# A nanobody against a RelE/ParE family toxin

The nanobody covered a patch of β-strand and adjoining helix on a bacterial RelE/ParE family toxin from a type II toxin-antitoxin system. The patch offered exposed backbone for hydrogen bonding and several nonpolar side chains, flanked by a loop glutamate and a helix arginine.

Target sequence: MAYAISYAASAATTLRKLGQRTARRLREAIGKLARAPRPPGFIQLKGGAGEMRIWVGDHRVIYEILDGEPVIMVPRIGHRREVYR

Starting nanobody: QVQLQESGGGLVQAGGSLRLSCAASGRTFRYYAMGWFRQAPGKEREFVAAISSSGGSTKYVDSVKGRFTISRDNSKNTVYLEMNSLKPEDTAVYYCGALAAYDGYTDYPNDYDYWGQGTQVTVSS

Co-folded model of the target and the binder:
């Protein structure tokens, strides 16, 4: 069963403000998580929250996998130069 | 991945009431914000009302405020639009939209990820 994808409002806003080509690339890469939540190049972030990260061009996508729902929550999308903990 | 189906439209006299329903497929409905939009012939799709995934926040376009109520029942995977004091200018095809956002909503139709087929509402004078 494929995972549903849902964003924090701030992450959805980030996608809306990006250029059309960049936003399309991000939506396509994030959409693939629905069937393959641990794609090549993913990492699990330290800090105990279970957050994962992938890169899509110059942007990173932070996400969580909720297997029991099933849903992938995307709390953050950020440019390479932004600092996250 | 979400399929949406509106129902409850029809012909009603001015001053009358209608209740629209939008049924959604899937077990993850509670992770979607929902919106109602409408489109009259020759016009762009216009925001009517939105509701957050939990139902805790709502927004309305000014022209329907006080007359229309959006609500949702996550146990039934359904969002509703109760329309009272209908006016001829409310005549349109009404669409429900789903936004994959777990903490918010938007009044921009281009942000919505899934759409229903629409239901016609016609308000006669």
């Amino acid at each position: 069963m494929a995972y549903a994808i849902s964003y924090a409002a701030s992450a959805a806003t980030t996608l809306r403000k990006l250029g059309q080509r960049t936003a399309r690339r991000l939506r396509e890469a994030i959409g693939k998580l629905a069937r393959a939540p641990r794609p090549p190049g993913f990492i699990q972030l330290k800090g105990g929250a279970g957050e994962m990260r992938i890169w899509v061009g110059d942007h990173r996508v932070i996400y969580e996998i909720l297997d029991g729902e099933p849903v992938i929550m995307v709390p953050r999308i950020g440019h390479r130069r932004e600092v996250y903990r | 991945q979400v399929q949406l189906q509106e129902s409850g439209g029809g012909l009603v006299q001015a001053g009358g009431s209608l209740r629209l329903s939008c049924a959604a497929s899937g077990r993850t409905f509670r992770y979607y914000a929902m919106g109602w939009f409408r489109q009259a012939p020759g016009k762009e799709r216009e925001f009517v009302a939105a509701i957050s995934s939990s139902g805790g926040s709502t927004k309305y376009v000014d022209s329907v405020k006080g007359r229309f109520t959006i609500s949702r029942d996550n146990s039934k995977n359904t969002v509703y639009l109760e329309m009272n004091s209908l006016k001829p200018e409310d005549t349109a095809v009404y669409y429900c939209g789903a936004l994959a956002a777990y903490d918010g909503y938007t009044d921009y139709p281009n942000d919505y990820d899934y759409w229903g087929q629409g239901t016609q509402v016609t308000v006669s004078s």

All structures and changes in binding described here were computed, not measured. Residues are numbered sequentially along each chain, not by an antibody scheme.

In the starting model, the nanobody's CDR3 paired with the target strand at S6 and Y7 and reached target R16 on the helix. CDR1 lay against the target's N-terminus, E69 and V71. Each variant was made from the running best, initially this starting design, and compared with it.

## The strand edge and the loops around it

Variant 1, Y102F/D103S in CDR3, was predicted to impair binding. Binder Y102 had hydrogen-bonded through its backbone to target S6 and Y7 while resting against those residues, A8 and M73. Binder D103 had touched target A8 and bonded to the A9 backbone. The mutations removed a hydroxyl and a negative charge, but the variant could not be placed reliably, so its new contacts were unknown.

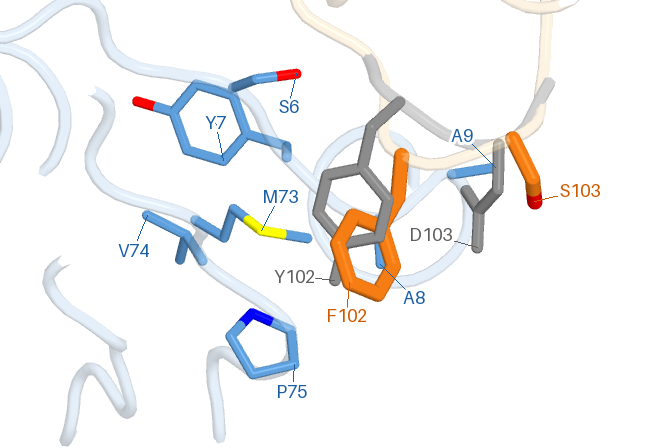
Y102F/D103S overlaid on the earlier pose, with old side chains gray, new ones orange, and target residues including S6, Y7, A8, A9 and M73 blue. The close-ups each come from a single predicted structure, whose polar contacts are dashed; only those that persist from model to model count as bonds in the text.

Predicted binding was weaker for variant 2, Y31N/G104K. In CDR1, Y31 had hydrogen-bonded to target E69, lain against E69 and V71, and bonded to S6 through its backbone. In CDR3, G104 had only grazed target A9. Asparagine may have offered too little surface to replace the ring, although no dependable model showed this and the lysine could also have mattered.

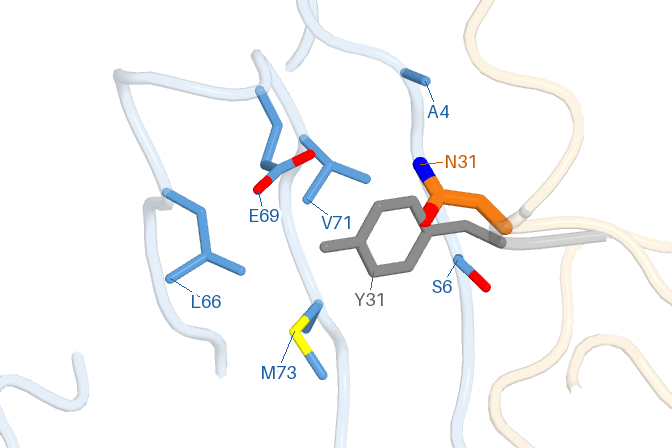
Y31N superimposed on the earlier pose, near target S6, L66, E69 and V71.

Variant 3, R27Y/A101H/D111S, was expected to reduce affinity. Binder R27 had leaned on target M1, the backbone of binder A101 had bonded to target S6, and binder D111 had formed a salt bridge with target R16. The new arrangement was uncertain, but serine cannot supply that negative charge, which was one plausible cost.

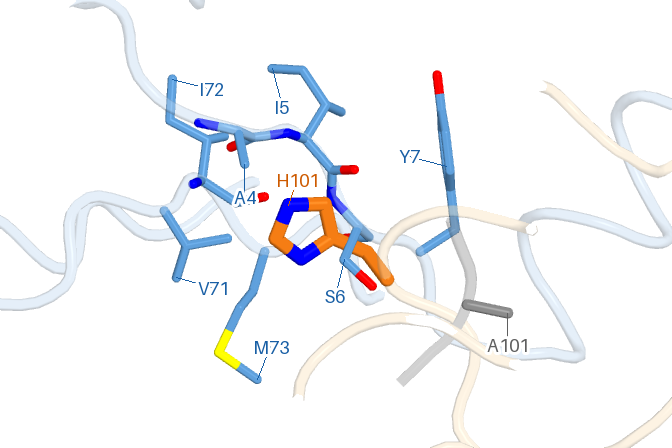
A101H placed on the earlier pose, beside target I5, S6, Y7 and M73.

With T28W/D103M, variant 4, predicted binding was reduced. T28 in CDR1 had sat against target A4, where tryptophan would need much more room. Methionine at binder position 103 lacked the carboxylate suited to the target's A9 backbone. Either could have hurt, and the modelled complex was too doubtful to decide between them.

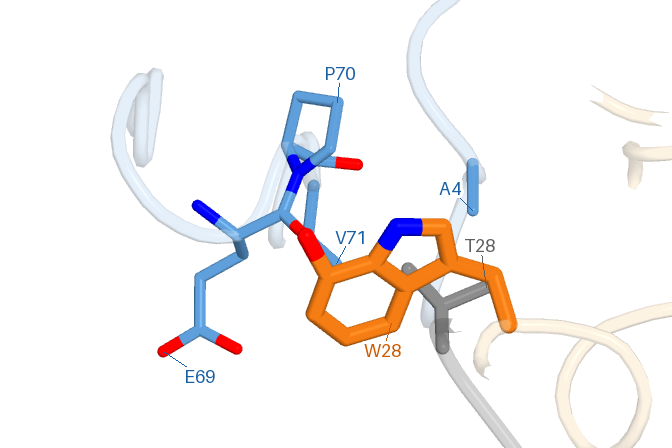
T28W with target A4, E69, P70 and V71.

Variant 5 carried R27K/G104D and had weaker predicted binding. Lysine preserved the charge of the binder residue beside target M1, and the glycine had scarcely met target A9. These modest contacts did not explain the loss, and no trustworthy new ones emerged.

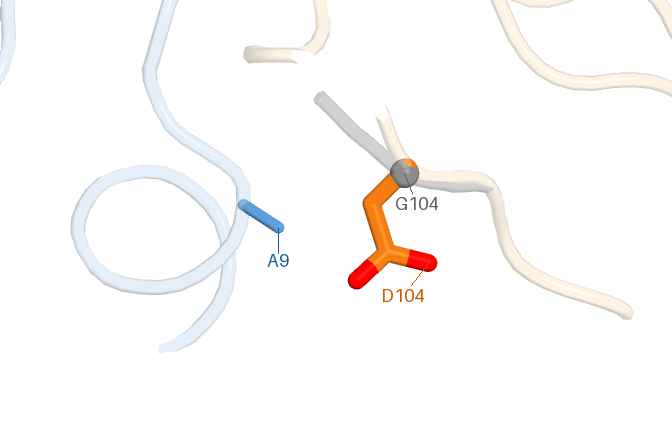
G104D overlaid on the earlier pose, next to target A9.

A33S/G104P/Y108G, variant 6, was predicted to impair binding. Binder A33 had made no lasting contact, while G104 and Y108 had merely brushed target A9 and R16, respectively. Proline restricts a backbone and glycine loosens it, so CDR3 may have changed shape, though the variant's position remained unresolved.

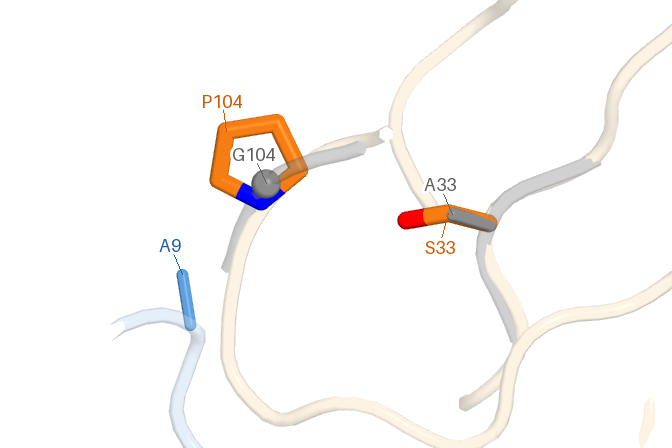
G104P and A33S on the earlier pose, with target A9.

Predicted binding was reduced in variant 7, Y31F/A100G. Phenylalanine lacked the hydroxyl with which binder Y31 could bond to target E69. Binder A100 had paired backbone to backbone with target Y7, as glycine also can, but extra flexibility may make such pairing costlier. Without a reliable complex, both explanations remained inferences.

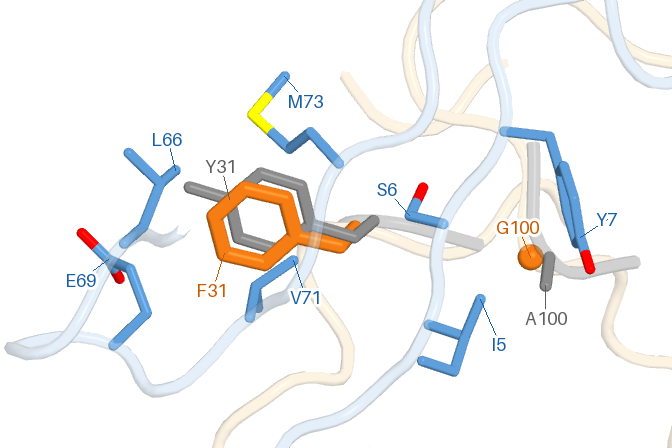
Y31F/A100G with target S6, Y7, E69 and V71.

Variant 8, Y102L/G104T, was expected to lower affinity. Leucine replaced the flat ring that had covered target S6 to A8 and M73, and threonine put a branched side chain near target A9. Poorer packing or a strained loop was possible, but no clear binding geometry was obtained.

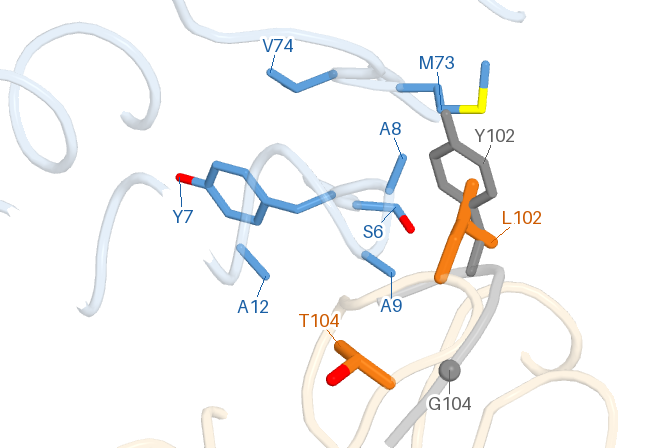
Y102L/G104T with target S6, Y7, A8, A9 and M73.

For variant 9, Y31Q/A101Q, predicted binding was weaker. Both original residues had bonded to target S6 through their backbones. Glutamine retains those atoms, so the cost may have come from losing the ring against target V71 or from crowding the strand. Where the glutamines settled was unclear.

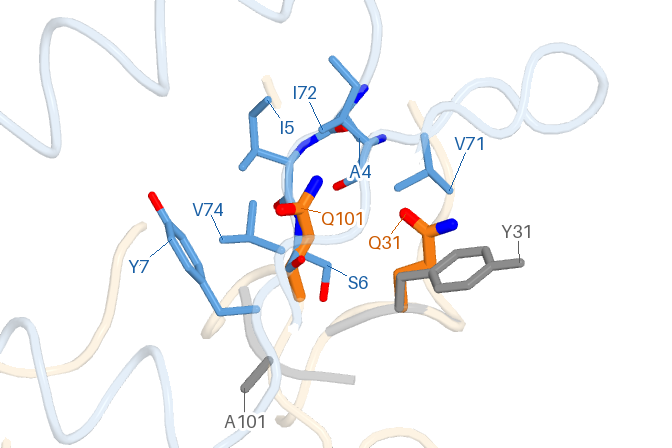
Y31Q/A101Q superimposed on the earlier pose, near target A4, S6, Y7 and V71.

Variant 10, Y102F/D103M/D111E, was predicted to impair binding. Glutamate kept the charge facing target R16 but lengthened its reach, phenylalanine kept the ring, and methionine gave up the polar group beside target A9. The variant had no convincing placement. Like variants 1 and 4, it lacked binder D103, which hinted at a role for that aspartate without isolating it.

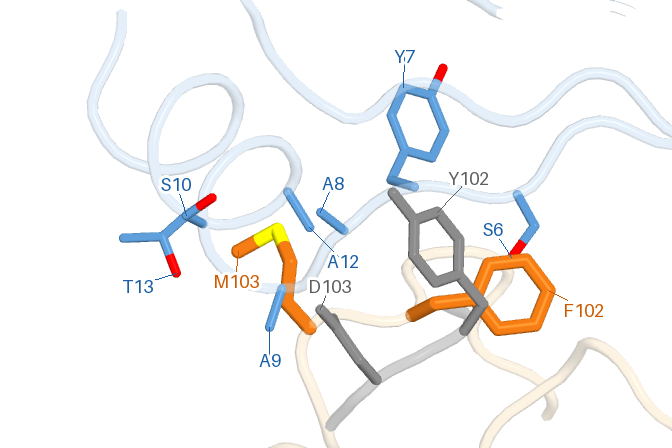
Y102F and D103M on the earlier pose, with target S6, Y7, A8 and A9.

## The junction of strand and helix

Variant 11, Y32N/A101T, was predicted to improve binding. In CDR1, Y32 had lightly touched target A4 and I5, whereas N32 made no persistent contact. In CDR3, the backbone bond from A101 to target S6 gave way to glancing contacts between T101 and target S6 through A9, as well as A12.

These contacts did not clearly explain the gain. Compact, polar threonine may have fitted the junction better than the histidine and glutamine of variants 3 and 9, but neither mutation was tested alone. Both were carried forward in the new running best.

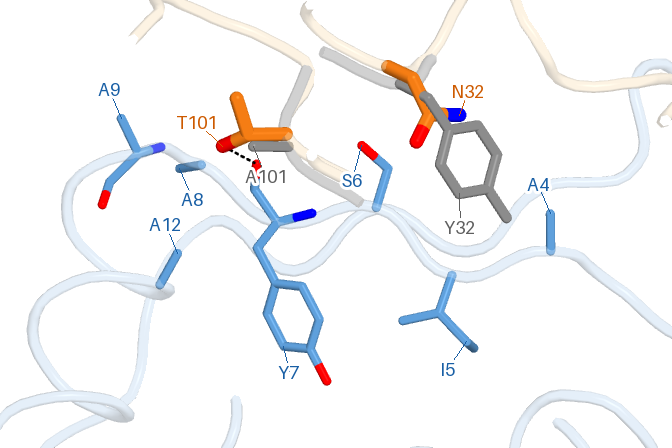
Y32N/A101T with target A4 through A9 and A12.

With R30L/Y102D, variant 12, predicted binding was much weaker. Leucine could not reproduce the salt bridge from R30 in CDR1 to target E69. Aspartate put a short, charged group where a ring had covered target A8 and M73, and burying a charge against nonpolar atoms is usually costly. No reliable structure tested these explanations, and variant 11 remained the running best.

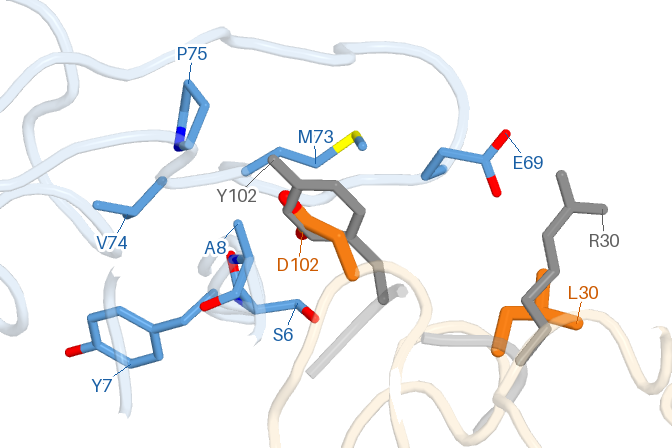
R30L/Y102D overlaid on the earlier pose, near target Y7, A8, E69 and M73.

Variant 13, R30K/L99Y/Y102F, was expected to enhance affinity. Binder K30 maintained the salt bridge to target E69, and F102 kept the tyrosine's backbone bonds and packing while also reaching target P75. In CDR3, L99 had only skimmed target R16, but Y99 settled against target A12. Alanine's small side chain leaves room for a ring to lie close to a helix, which may have helped. All three mutations entered the running best.

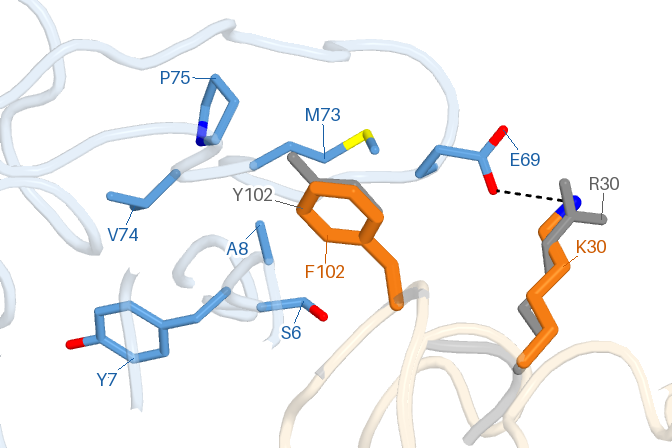
Y102F and R30K with target S6, Y7, A8, E69, M73 and P75.

Predicted binding was greatly reduced for variant 14, R27H/Y31F/Y99N. In the running best, binder R27 had hydrogen-bonded to the backbone of target A2, Y31 had bonded to target E69, and Y99 had covered target A12. Shortening the first, removing the hydroxyl of the second and replacing the ring of the third may have weakened both loops' hold, although the new contacts could not be established.

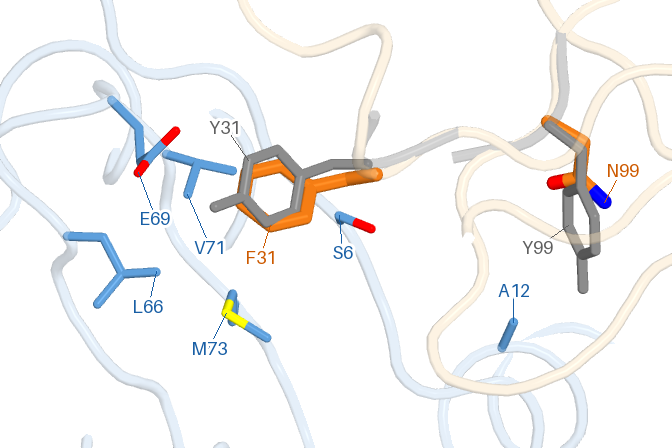
Y31F and Y99N on the earlier pose, with target S6, A12, E69 and V71.

Variant 15, R27A/F102L, was predicted to impair binding severely. Alanine had no side-chain donor for the target's A2 backbone, and leucine replaced the ring spanning target S6 to A8, M73 and P75. The pose was uncertain. As in variant 8, the result suggested that being nonpolar was not enough at binder position 102, though each time another mutation came with it.

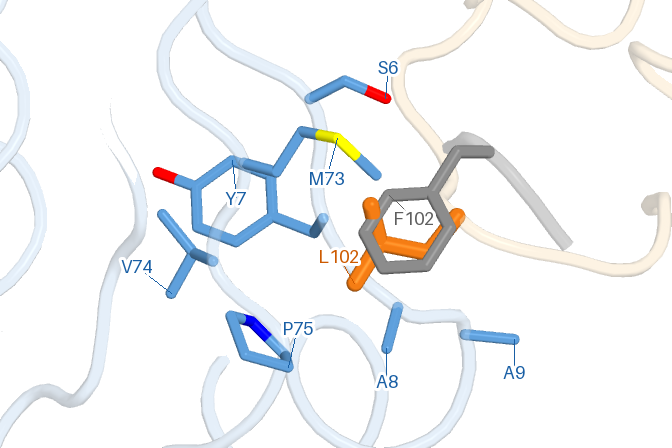
F102L superimposed on the earlier pose, beside target S6, Y7, A8, M73 and P75.

Y31S/D103Y, variant 16, gave far weaker predicted binding. Serine has a hydroxyl but lacks the reach and surface that tyrosine had presented to target E69 and V71. At binder position 103, a bulky ring replaced the small acid beside target A8 and A9. Either size change may have been disruptive, but no credible complex was found. Variant 13 stayed the running best.

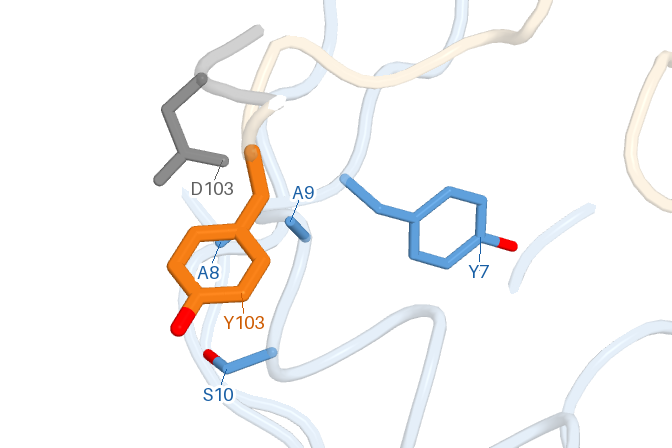
D103Y placed on the earlier pose, near target Y7, A8, A9 and S10.

## The charged flanks of the site

Variant 17, K30R/F102Y, had stronger predicted binding. Both mutations restored starting residues. Binder R30 kept the salt bridge to target E69, and Y102 kept its strand and M73 contacts but no longer reached target P75. Elsewhere, binder Y108 came to rest against target R16, so a small shift of CDR3 may have contributed. The contacts at the mutated positions did not themselves explain the gain.

This variant became the running best. It differed from variant 11 only by L99Y, so the successive gains showed that this mutation improved predicted binding in that background without R30K or Y102F.

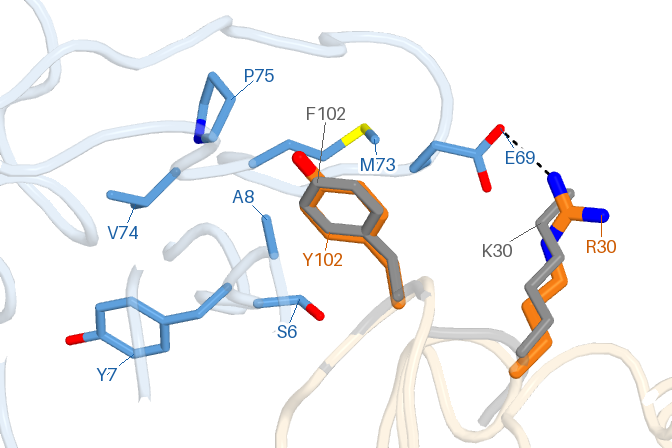
K30R/F102Y with target S6, Y7, A8, E69, M73 and P75.

Variant 18, R30S/Y31K/Y108F, was expected to reduce affinity sharply. It replaced the binder arginine and tyrosine that had engaged target E69, and took the hydroxyl from the ring against target R16. Lysine could in principle pair with the glutamate, but nothing in the poorly defined complex established that it did.

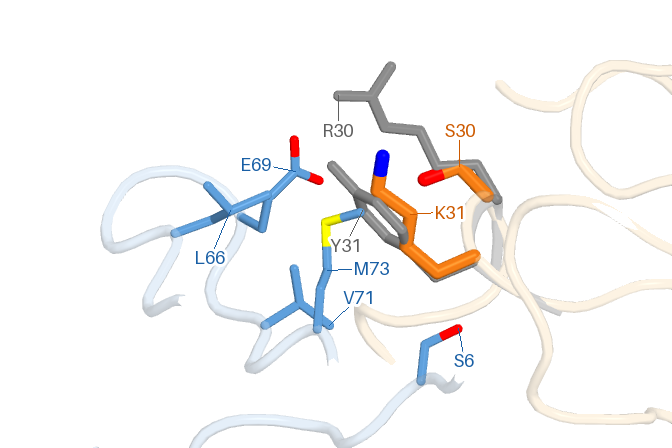
Y31K and R30S with target S6, L66, E69, V71 and M73.

For variant 19, Y31R/D103E/Y108E, predicted binding was much weaker. Arginine near target E69 and glutamate near target R16 looked complementary in charge, yet each displaced a packed ring, while D103E lengthened the acid beside target A9. The binding geometry was unsettled, but the outcome suggested that charge matching could not make up for altered shape.

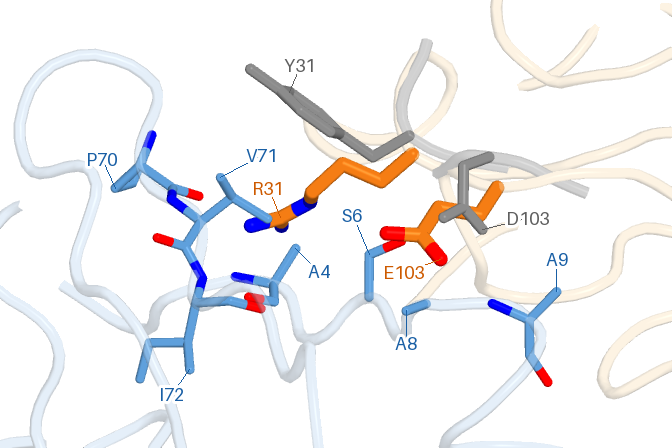
D103E and Y31R overlaid on the earlier pose, near target S6, A8, A9 and V71.

## The interface as a whole

The overall best was variant 17, which carried Y32N/L99Y/A101T relative to the start: QVQLQESGGGLVQAGGSLRLSCAASGRTFRYNAMGWFRQAPGKEREFVAAISSSGGSTKYVDSVKGRFTISRDNSKNTVYLEMNSLKPEDTAVYYCGAYATYDGYTDYPNDYDYWGQGTQVTVSS

Its predicted binding was much stronger than that of the starting design, although confidence in the modelled interface was only moderate. In this model, binder T101 hydrogen-bonded to the backbone of target Y7 and A9.

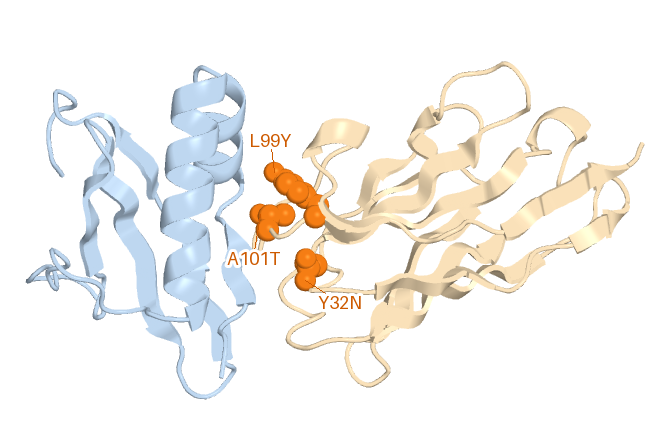
The whole final complex, with the target pale blue, the nanobody pale orange, and the side chains changed by Y32N/L99Y/A101T as orange spheres.

The predictions favored a binder whose CDR3 paired with the target strand, using the backbones of A100 and Y102 against target Y7. Around that pairing they favored tyrosine at binder position 99 to cover target A12, a compact polar threonine at 101, an aromatic ring at 102 over target A8 and M73, and a short acid at 103 for the target's A9 backbone. Both tyrosine and phenylalanine at 102 appeared in improved variants, with tyrosine in the best.

On the flanks, the favored design had a positive residue at binder position 30 and tyrosine at 31 facing target E69, with the small T28 against target A4. Binder Y108 and D111 met target R16 with a ring and a negative charge.

The changes to avoid, on these predictions, were replacing binder Y31, D103, G104 or D111, removing the ring at 102 or the charge at 30, and placing larger side chains than threonine at 28 or 101. Variants that replaced binder R27 or Y108 also fared worse. Because these mutations always came in combination and gave uncertain structures, each is a caution rather than a demonstrated rule for a single position.